Mutations in a minibinder against a DUF1491 protein

The target was a DUF1491 domain-containing protein from Rhodobacterales.

Target sequence: MSEIGMTLSRLSSDSWISSYRQHLQLEGIPFYILKKGNSVAGSILIKVSMSGDLAKVYHNVLDAKGDSNWDVLIEGNHEEIDKSLERQISFDSDLWLLEVEEKEGKCLLDKPFLKRG

Starting minibinder: SELARRLDETLEENRRVFNENFSDPGIKARLEEYIAVVRSGRPGAEAEGRAIFQRVAQGLIDLADEQGDTEAAELARMQMVALHRRALRLLRAL

Structure prediction before any mutation:
């Protein structure tokens, strides 16, 4: 039997978020936690706020090999996205909601060391 | 000017959202520092204000860890970040 009672293979949600925050700090990219979720297994949504009233929300998905990837769930203006996010956090108390501010959308999620799986 | 007045209103709204939803003197002091910096419009105010607001936002999460979190607090944090975003856009336009 696995010594880990969760299905996560690498980092807990809170540890991953702590690591992500540290990497953003090194690049000078502002980071906010808007809603805390379950520390071990909470799903993570990342809103990236760009210039021109534009934002993207990333979520984690598994590919056919079982590897995790960060994909765009929603993109649009802040008003549209924030209303969607308010609904999602009301339905999922375990959800983490993070926000990153970067004019061109640089959010480091393409880096191999930030994969969850 | 109209932009300056809108900036001031946005900063005041951020203060009001904080005051209505949170009670922490240290975080309040950081928010007041943020407001003063952004209102001043001095060179570097945008970067300095952004850095201070990151500390405010982190403080609000630390507060939730200490006291427990509520949906009202979650929504207030979202609103404060949105008001902060608006304030810096207005500052840049001045």
């Amino acid at each position: 039997m696995s010594e880990i009672g969760m299905t996560l293979s690498r980092l807990s949600s809170d540890s991953w978020i702590s690591s992500y925050r540290q990497h953003l700090q090194l690049e000078g990219i502002p980071f906010y936690i808007l809603k805390k979720g379950n520390s071990v297994a909470g799903s993570i949504l990342i809103k990236v706020s760009m210039s021109g009233d534009l934002a993207k929300v990333y979520h984690n998905v598994l590919d056919a090999k079982g590897d995790s990837n960060w994909d765009v769930l929603i993109e649009g203006n802040h008003e549209e996205i924030d209303k969607s996010l308010e609904r999602q956090i009301s339905f999922d108390s375990d959800l983490w909601l993070l926000e990153v501010e970067e004019k061109e959308g640089k959010c480091l999620l393409d880096k191999p060391f930030l994969k969850r799986g | 000017s109209e932009l300056a007045r809108r900036l001031d209103e946005t900063l005041e709204e951020n203060r009001r959202v904080f005051n209505e939803n949170f009670s922490d003197p240290g975080i309040k002091a950081r928010l007041e520092e943020y407001i003063a910096v952004v209102r001043s419009g001095r060179p570097g105010a945008e970067a300095e204000g952004r850095a201070i607001f990151q500390r405010v936002a982190q403080g609000l999460i630390d507060l939730a860890d200490e006291q427990g979190d509520t949906e009202a607090a979650e929504l207030a944090r979202m609103q404060m970040v949105a008001l902060h975003r608006r304030a810096l856009r207005l500052l840049r336009a001045l």

All structures and binding outcomes described here were computed by prediction, and none was measured in the laboratory.

The first trial made the loop mutation A64S, and the modelled interaction got stronger. The binder's Ala64 had made no consistent contact with the target, whereas serine grazed the target's Lys36. A small hydroxyl group may suit a lysine's polar surroundings, but so faint a contact explained little. A64S was carried forward.

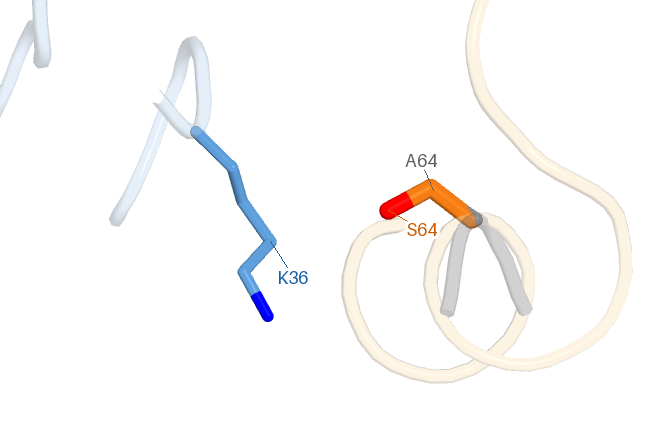
A64S near the target's Lys36, with the old side chain in gray, the new one in orange and target residues in blue. Here and below, any dashes link polar atoms that lie close in one sampled model; the text goes by what most predictions agree on, which may be fewer bonds.

The second trial combined L75H and R77K in helix 4 and ranked lower than the running best. Histidine exchanged leucine's packing against the target's Glu86 for a hydrogen bond to it. Arg77 had hydrogen-bonded to the backbone of the target's Leu34, but the shorter lysine only brushed Ile33 and Leu34. The binder's Ile61 also lost contact with Lys36. These losses may have outweighed the new bond, and neither mutation was kept.

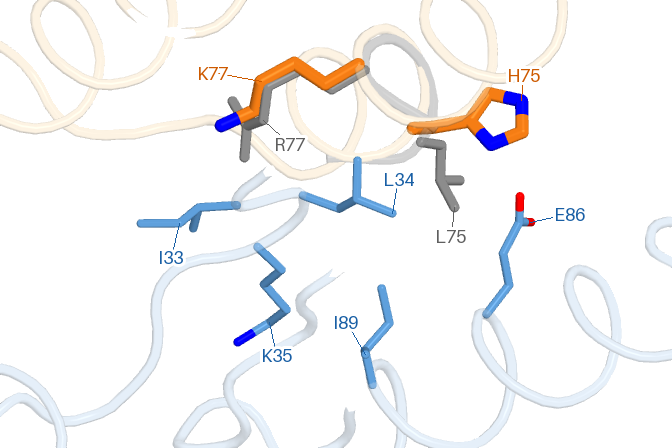
R77K and L75H with the target's Ile33, Leu34, Lys35, Glu86 and Ile89.

With F53W in helix 3, the third trial weakened the modelled interaction. Both aromatic rings lay against the target's Tyr32, so the larger indole found no new partner. The contacts did not explain the decline, though phenylalanine may simply have fitted better, and it stayed.

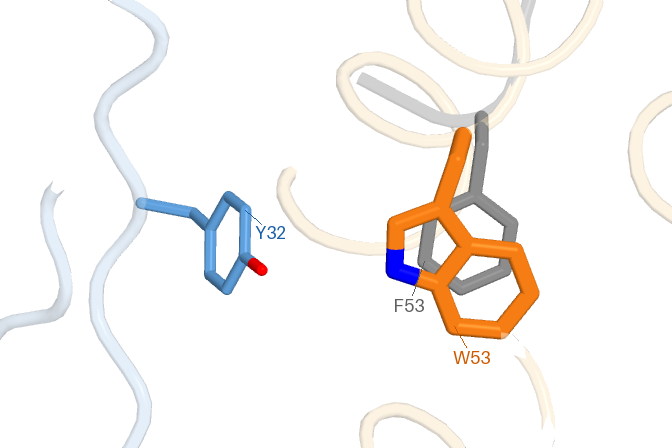
F53W beside the target's Tyr32.

The fourth trial, M78L, ranked lower. In helix 4, the binder's Met78 had rested among the target's Leu34, Leu97, Asp82 and Glu86, while the leucine variant could not be placed reliably on the target. Since both residues are hydrophobic, shape was the likelier cause: a flexible, unbranched methionine can settle where a branched leucine cannot. Methionine was retained.

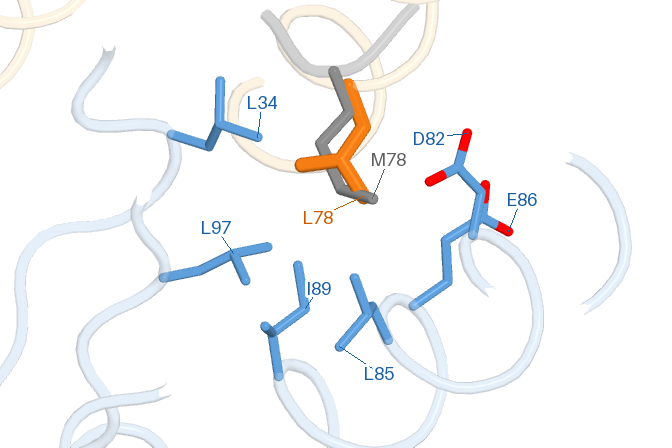
M78L among the target's Leu34, Asp82, Leu85, Glu86, Ile89 and Leu97.

In the fifth trial, E71D made the modelled interaction weaker. Glutamate had reached from helix 4 to the target's Ser90, but aspartate, with the same charge and one methylene less, held no lasting contact. This suggested that reach mattered here, and the mutation was dropped.

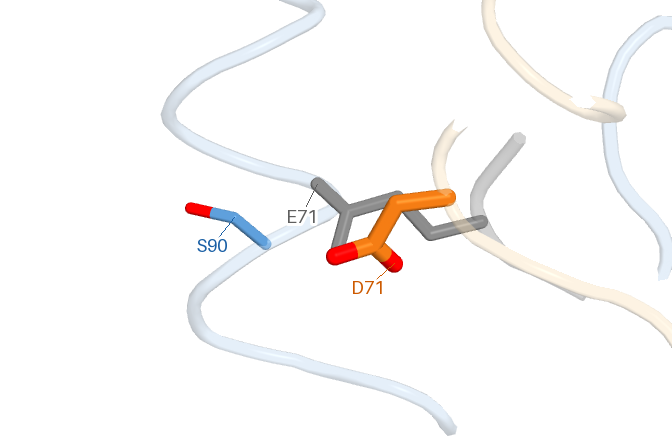
E71D near the target's Ser90.

The sixth trial introduced I61K in helix 3 and ranked far lower. Isoleucine had nestled against the target's Ile33 and Lys36, and with lysine the binder's position became uncertain. The mutation probably spoiled a hydrophobic contact while bringing a positive charge close to another. Isoleucine stayed.

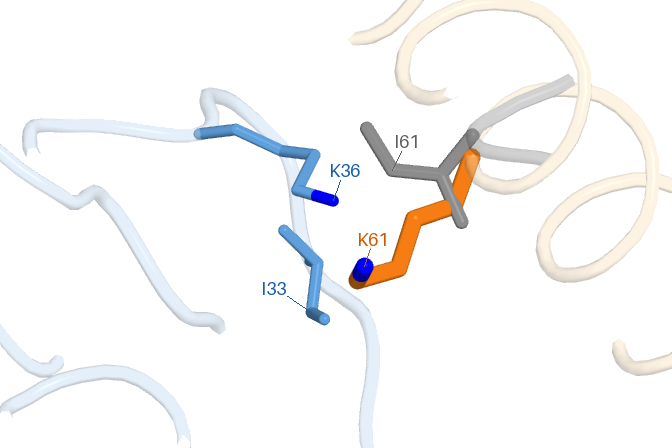
I61K with the target's Ile33 and Lys36, the variant overlaid on the earlier design's pose.

Q54M and E66D, paired in the seventh trial, left the modelled interaction essentially unchanged. In helix 3, methionine covered the target's Pro30 and Tyr32 just as glutamine had, and the binder's loop residue 66 stayed clear of the target as either acid. The pair was not adopted.

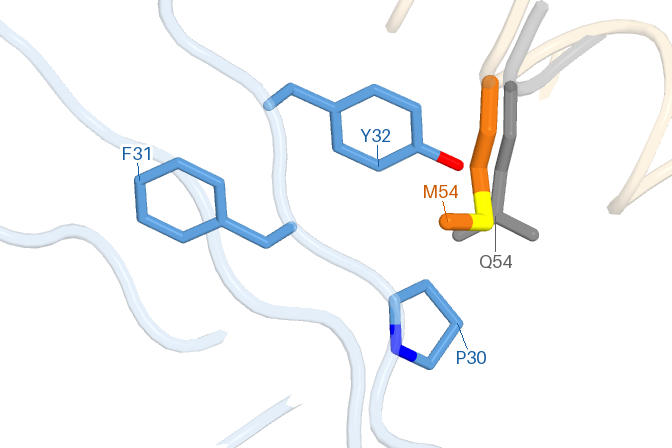
Q54M with the target's Pro30, Phe31 and Tyr32.

The eighth trial combined Q54M and E66D with E74A, and the modelled interaction became much stronger. Positions 54 and 66 behaved as before. In helix 4, alanine kept the contact that glutamate had made with the target's Lys35, and the binder's Leu75 gained one with Ile89. Comparison with the seventh trial singled out E74A as decisive, at least alongside the other two. Glu74 had formed no salt bridge with Lys35, so removing its bulk and charge may have let the helix sit closer at little cost. All three mutations entered the running best.

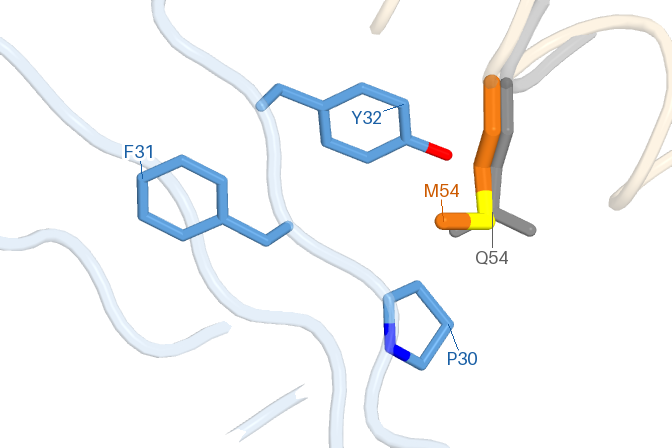
Q54M beside the target's Pro30, Phe31 and Tyr32.

The ninth trial brought together A57D, R85N and R89A and ranked far lower, with no dependable placement of the binder. Ala57 in helix 3 had faced the target's Tyr32, an unpromising neighbour for a carboxylate. Arg85 in helix 4, although near the like-charged Lys47 of the target, had formed a salt bridge with Glu99 and had both leaned on and hydrogen-bonded to His78. Asparagine lacks that reach and charge. The binder's Arg89 had no regular partner on the target. Positions 57 and 85 were thus both plausible causes, and the set was discarded.

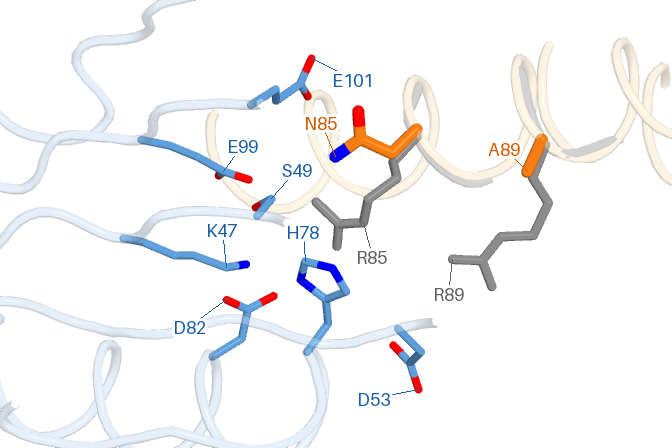
R85N and R89A with the target's Lys47, Ser49, Asp53, His78, Asp82, Glu99 and Glu101, the variant overlaid on the earlier design's pose.

In the tenth trial, R50M, L75K and R85A gave a weaker modelled interaction. Methionine in helix 3 preserved arginine's contact with the target's Pro30, while Lys75 kept leucine's contact with Glu86 but not with Ile89. Ala85 gave up the links to His78 and Glu99 and merely skimmed Glu101. Losing Arg85 again was a likely cost, though it was not tested alone. None of the three was kept.

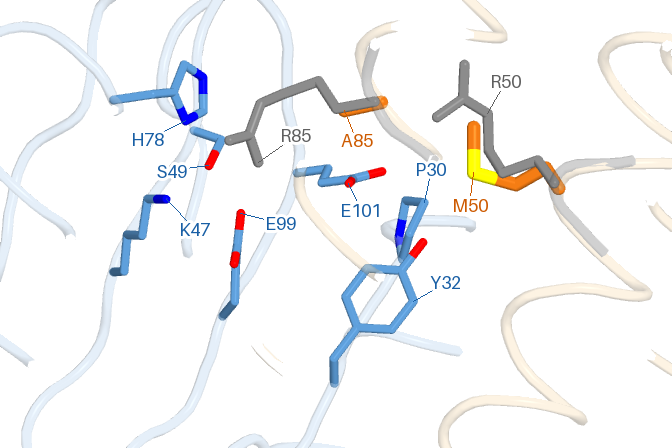
R85A and R50M with the target's Pro30, Tyr32, Lys47, Ser49, His78, Glu99 and Glu101.

A57V and D69V made up the eleventh trial, which ranked far lower. Val57 still touched the target's Tyr32 and the loop's Val69 still touched Lys36, but the binder's Val81 lost contact with Leu34. Valine branches close to the backbone and may have sat poorly in helix 3, while D69V removed a negative charge beside a lysine. The two effects could not be separated, and both mutations were dropped.

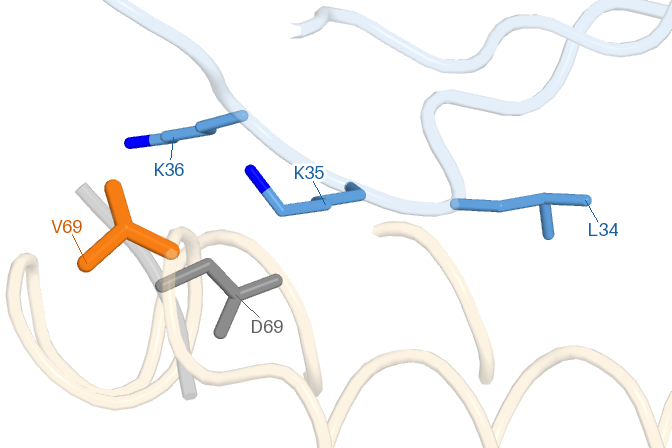
D69V with the target's Leu34, Lys35 and Lys36.

The twelfth trial, E71Q, ranked about level with the running best. Glutamine kept the contact with the target's Ser90 and added Ile89, which the binder's Leu75 in turn lost. Taken with E71D, this implied that length mattered more than charge at position 71. Glutamate remained.

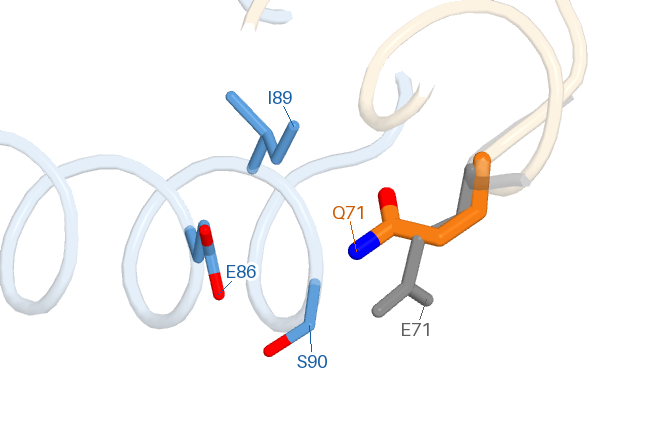
E71Q with the target's Glu86, Ile89 and Ser90.

The thirteenth trial paired A57M with L75R, and the modelled interaction strengthened. Methionine took over alanine's contact with the target's Tyr32, offering the ring more nonpolar surface without valine's branching or aspartate's charge. Arg75 lay against the target's Glu86, though without a salt bridge, and gave up Ile89. The binder's Arg77 gained packing with Leu34 as Val81 lost it. Either mutation could have contributed, and both were carried forward.

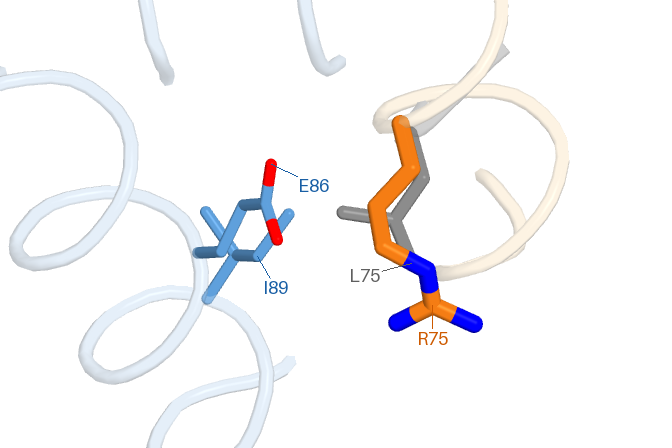
L75R with the target's Glu86 and Ile89.

E71K and R75L, in the fourteenth trial, made little difference to the modelled interaction. Lys71 still reached the target's Ser90 but let go of Ile89, which the restored Leu75 touched along with Glu86. This fitted a need for length at position 71 and hinted that the preceding gain did not depend on Arg75, although the two mutations could have offset each other. The running best stood.

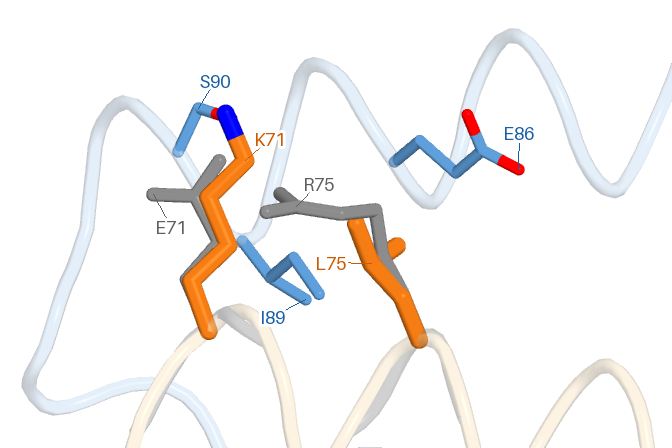
R75L and E71K with the target's Glu86, Ile89 and Ser90.

The fifteenth trial made the loop mutations G41R, R42G and S64A and ranked about the same. The binder's positions 41 and 42 stayed off the target, and Ala64 grazed Lys36 as serine had. Elsewhere in the binder, Asp65 gained contact with the target's Lys36, and Val81 replaced Arg77 in packing against Leu34. The serine hydroxyl therefore seemed dispensable in this setting, but the set was not adopted.

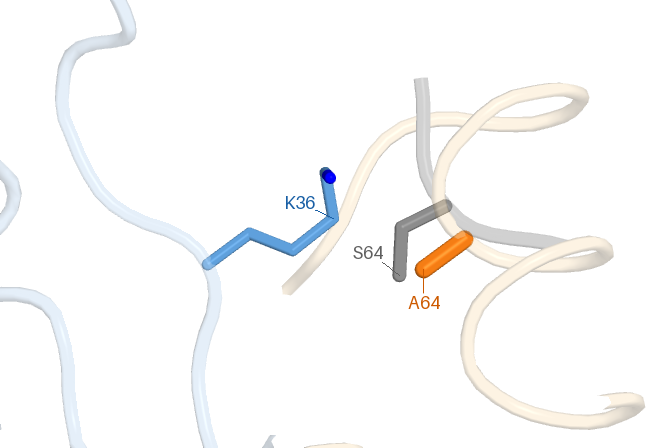
S64A near the target's Lys36.

The sixteenth trial combined F53L, A74R and R77K, and the modelled interaction got weaker. Leu53 still met the target's Tyr32, but without an aromatic ring. Arg74 added Ile89 to alanine's contact with Lys35, placing a bulky positive group beside that lysine. Lys77 stayed against Leu34 but again lacked the backbone hydrogen bond. The binder's Ile61 gained Lys35, while its Glu71 lost Ser90 and its Met78 lost Leu34. Any of the mutations could have been responsible, and none was kept.

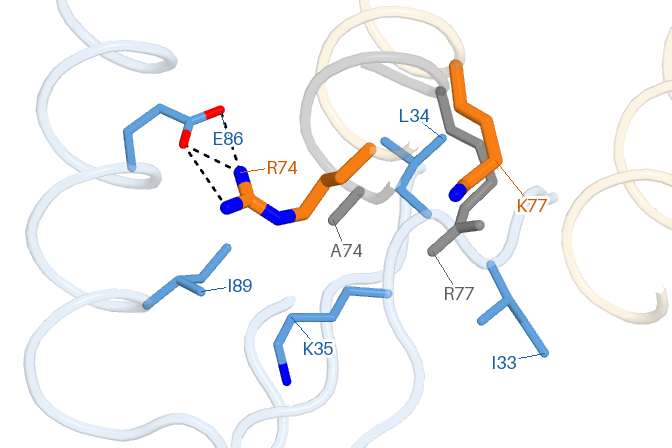
A74R and R77K with the target's Ile33, Leu34, Lys35, Glu86 and Ile89.

The best design overall came from the thirteenth trial and carried Q54M, A57M, A64S, E66D, E74A and L75R. It ranked far higher than the starting design, and its interface was predicted with confidence.

Final sequence: SELARRLDETLEENRRVFNENFSDPGIKARLEEYIAVVRSGRPGAEAEGRAIFMRVMQGLIDLSDDQGDTEAAARARMQMVALHRRALRLLRAL

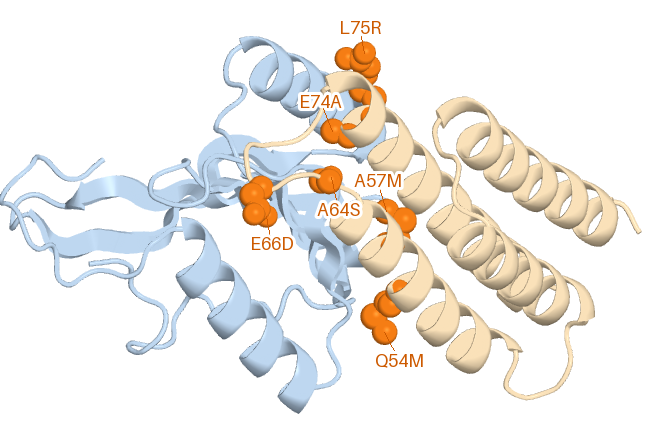
The whole final complex, with the target in pale blue, the binder in pale orange and side chains that differ from the start as orange spheres.

The predictions favored a binder that covered the target's stretch from Pro30 to Lys36 with well-fitted, mostly nonpolar side chains. In helix 3, Phe53, Met54 and Met57 gathered around the target's Tyr32, and Ile61 met Ile33 and Lys36. In helix 4, the preference was for a small alanine at position 74, facing Lys35, and a flexible methionine at 78, against Leu34 and Leu97. Position 71 appeared to need enough length to reach the target's Ser90, whatever its charge, and position 75 accepted leucine or arginine beside Glu86.

The main polar links came from the binder's Arg77, bonded to the Leu34 backbone, and Arg85, bonded to the target's His78 and Glu99. Every variant that replaced either ranked lower, though always with other mutations present. The predictions argued most directly against lysine at binder position 61, tryptophan at 53, leucine at 78, aspartate at 71 and glutamate at 74. Less certainly, they disfavored aspartate or valine at 57, arginine at 74 and the loss of Asp69 beside the target's Lys36.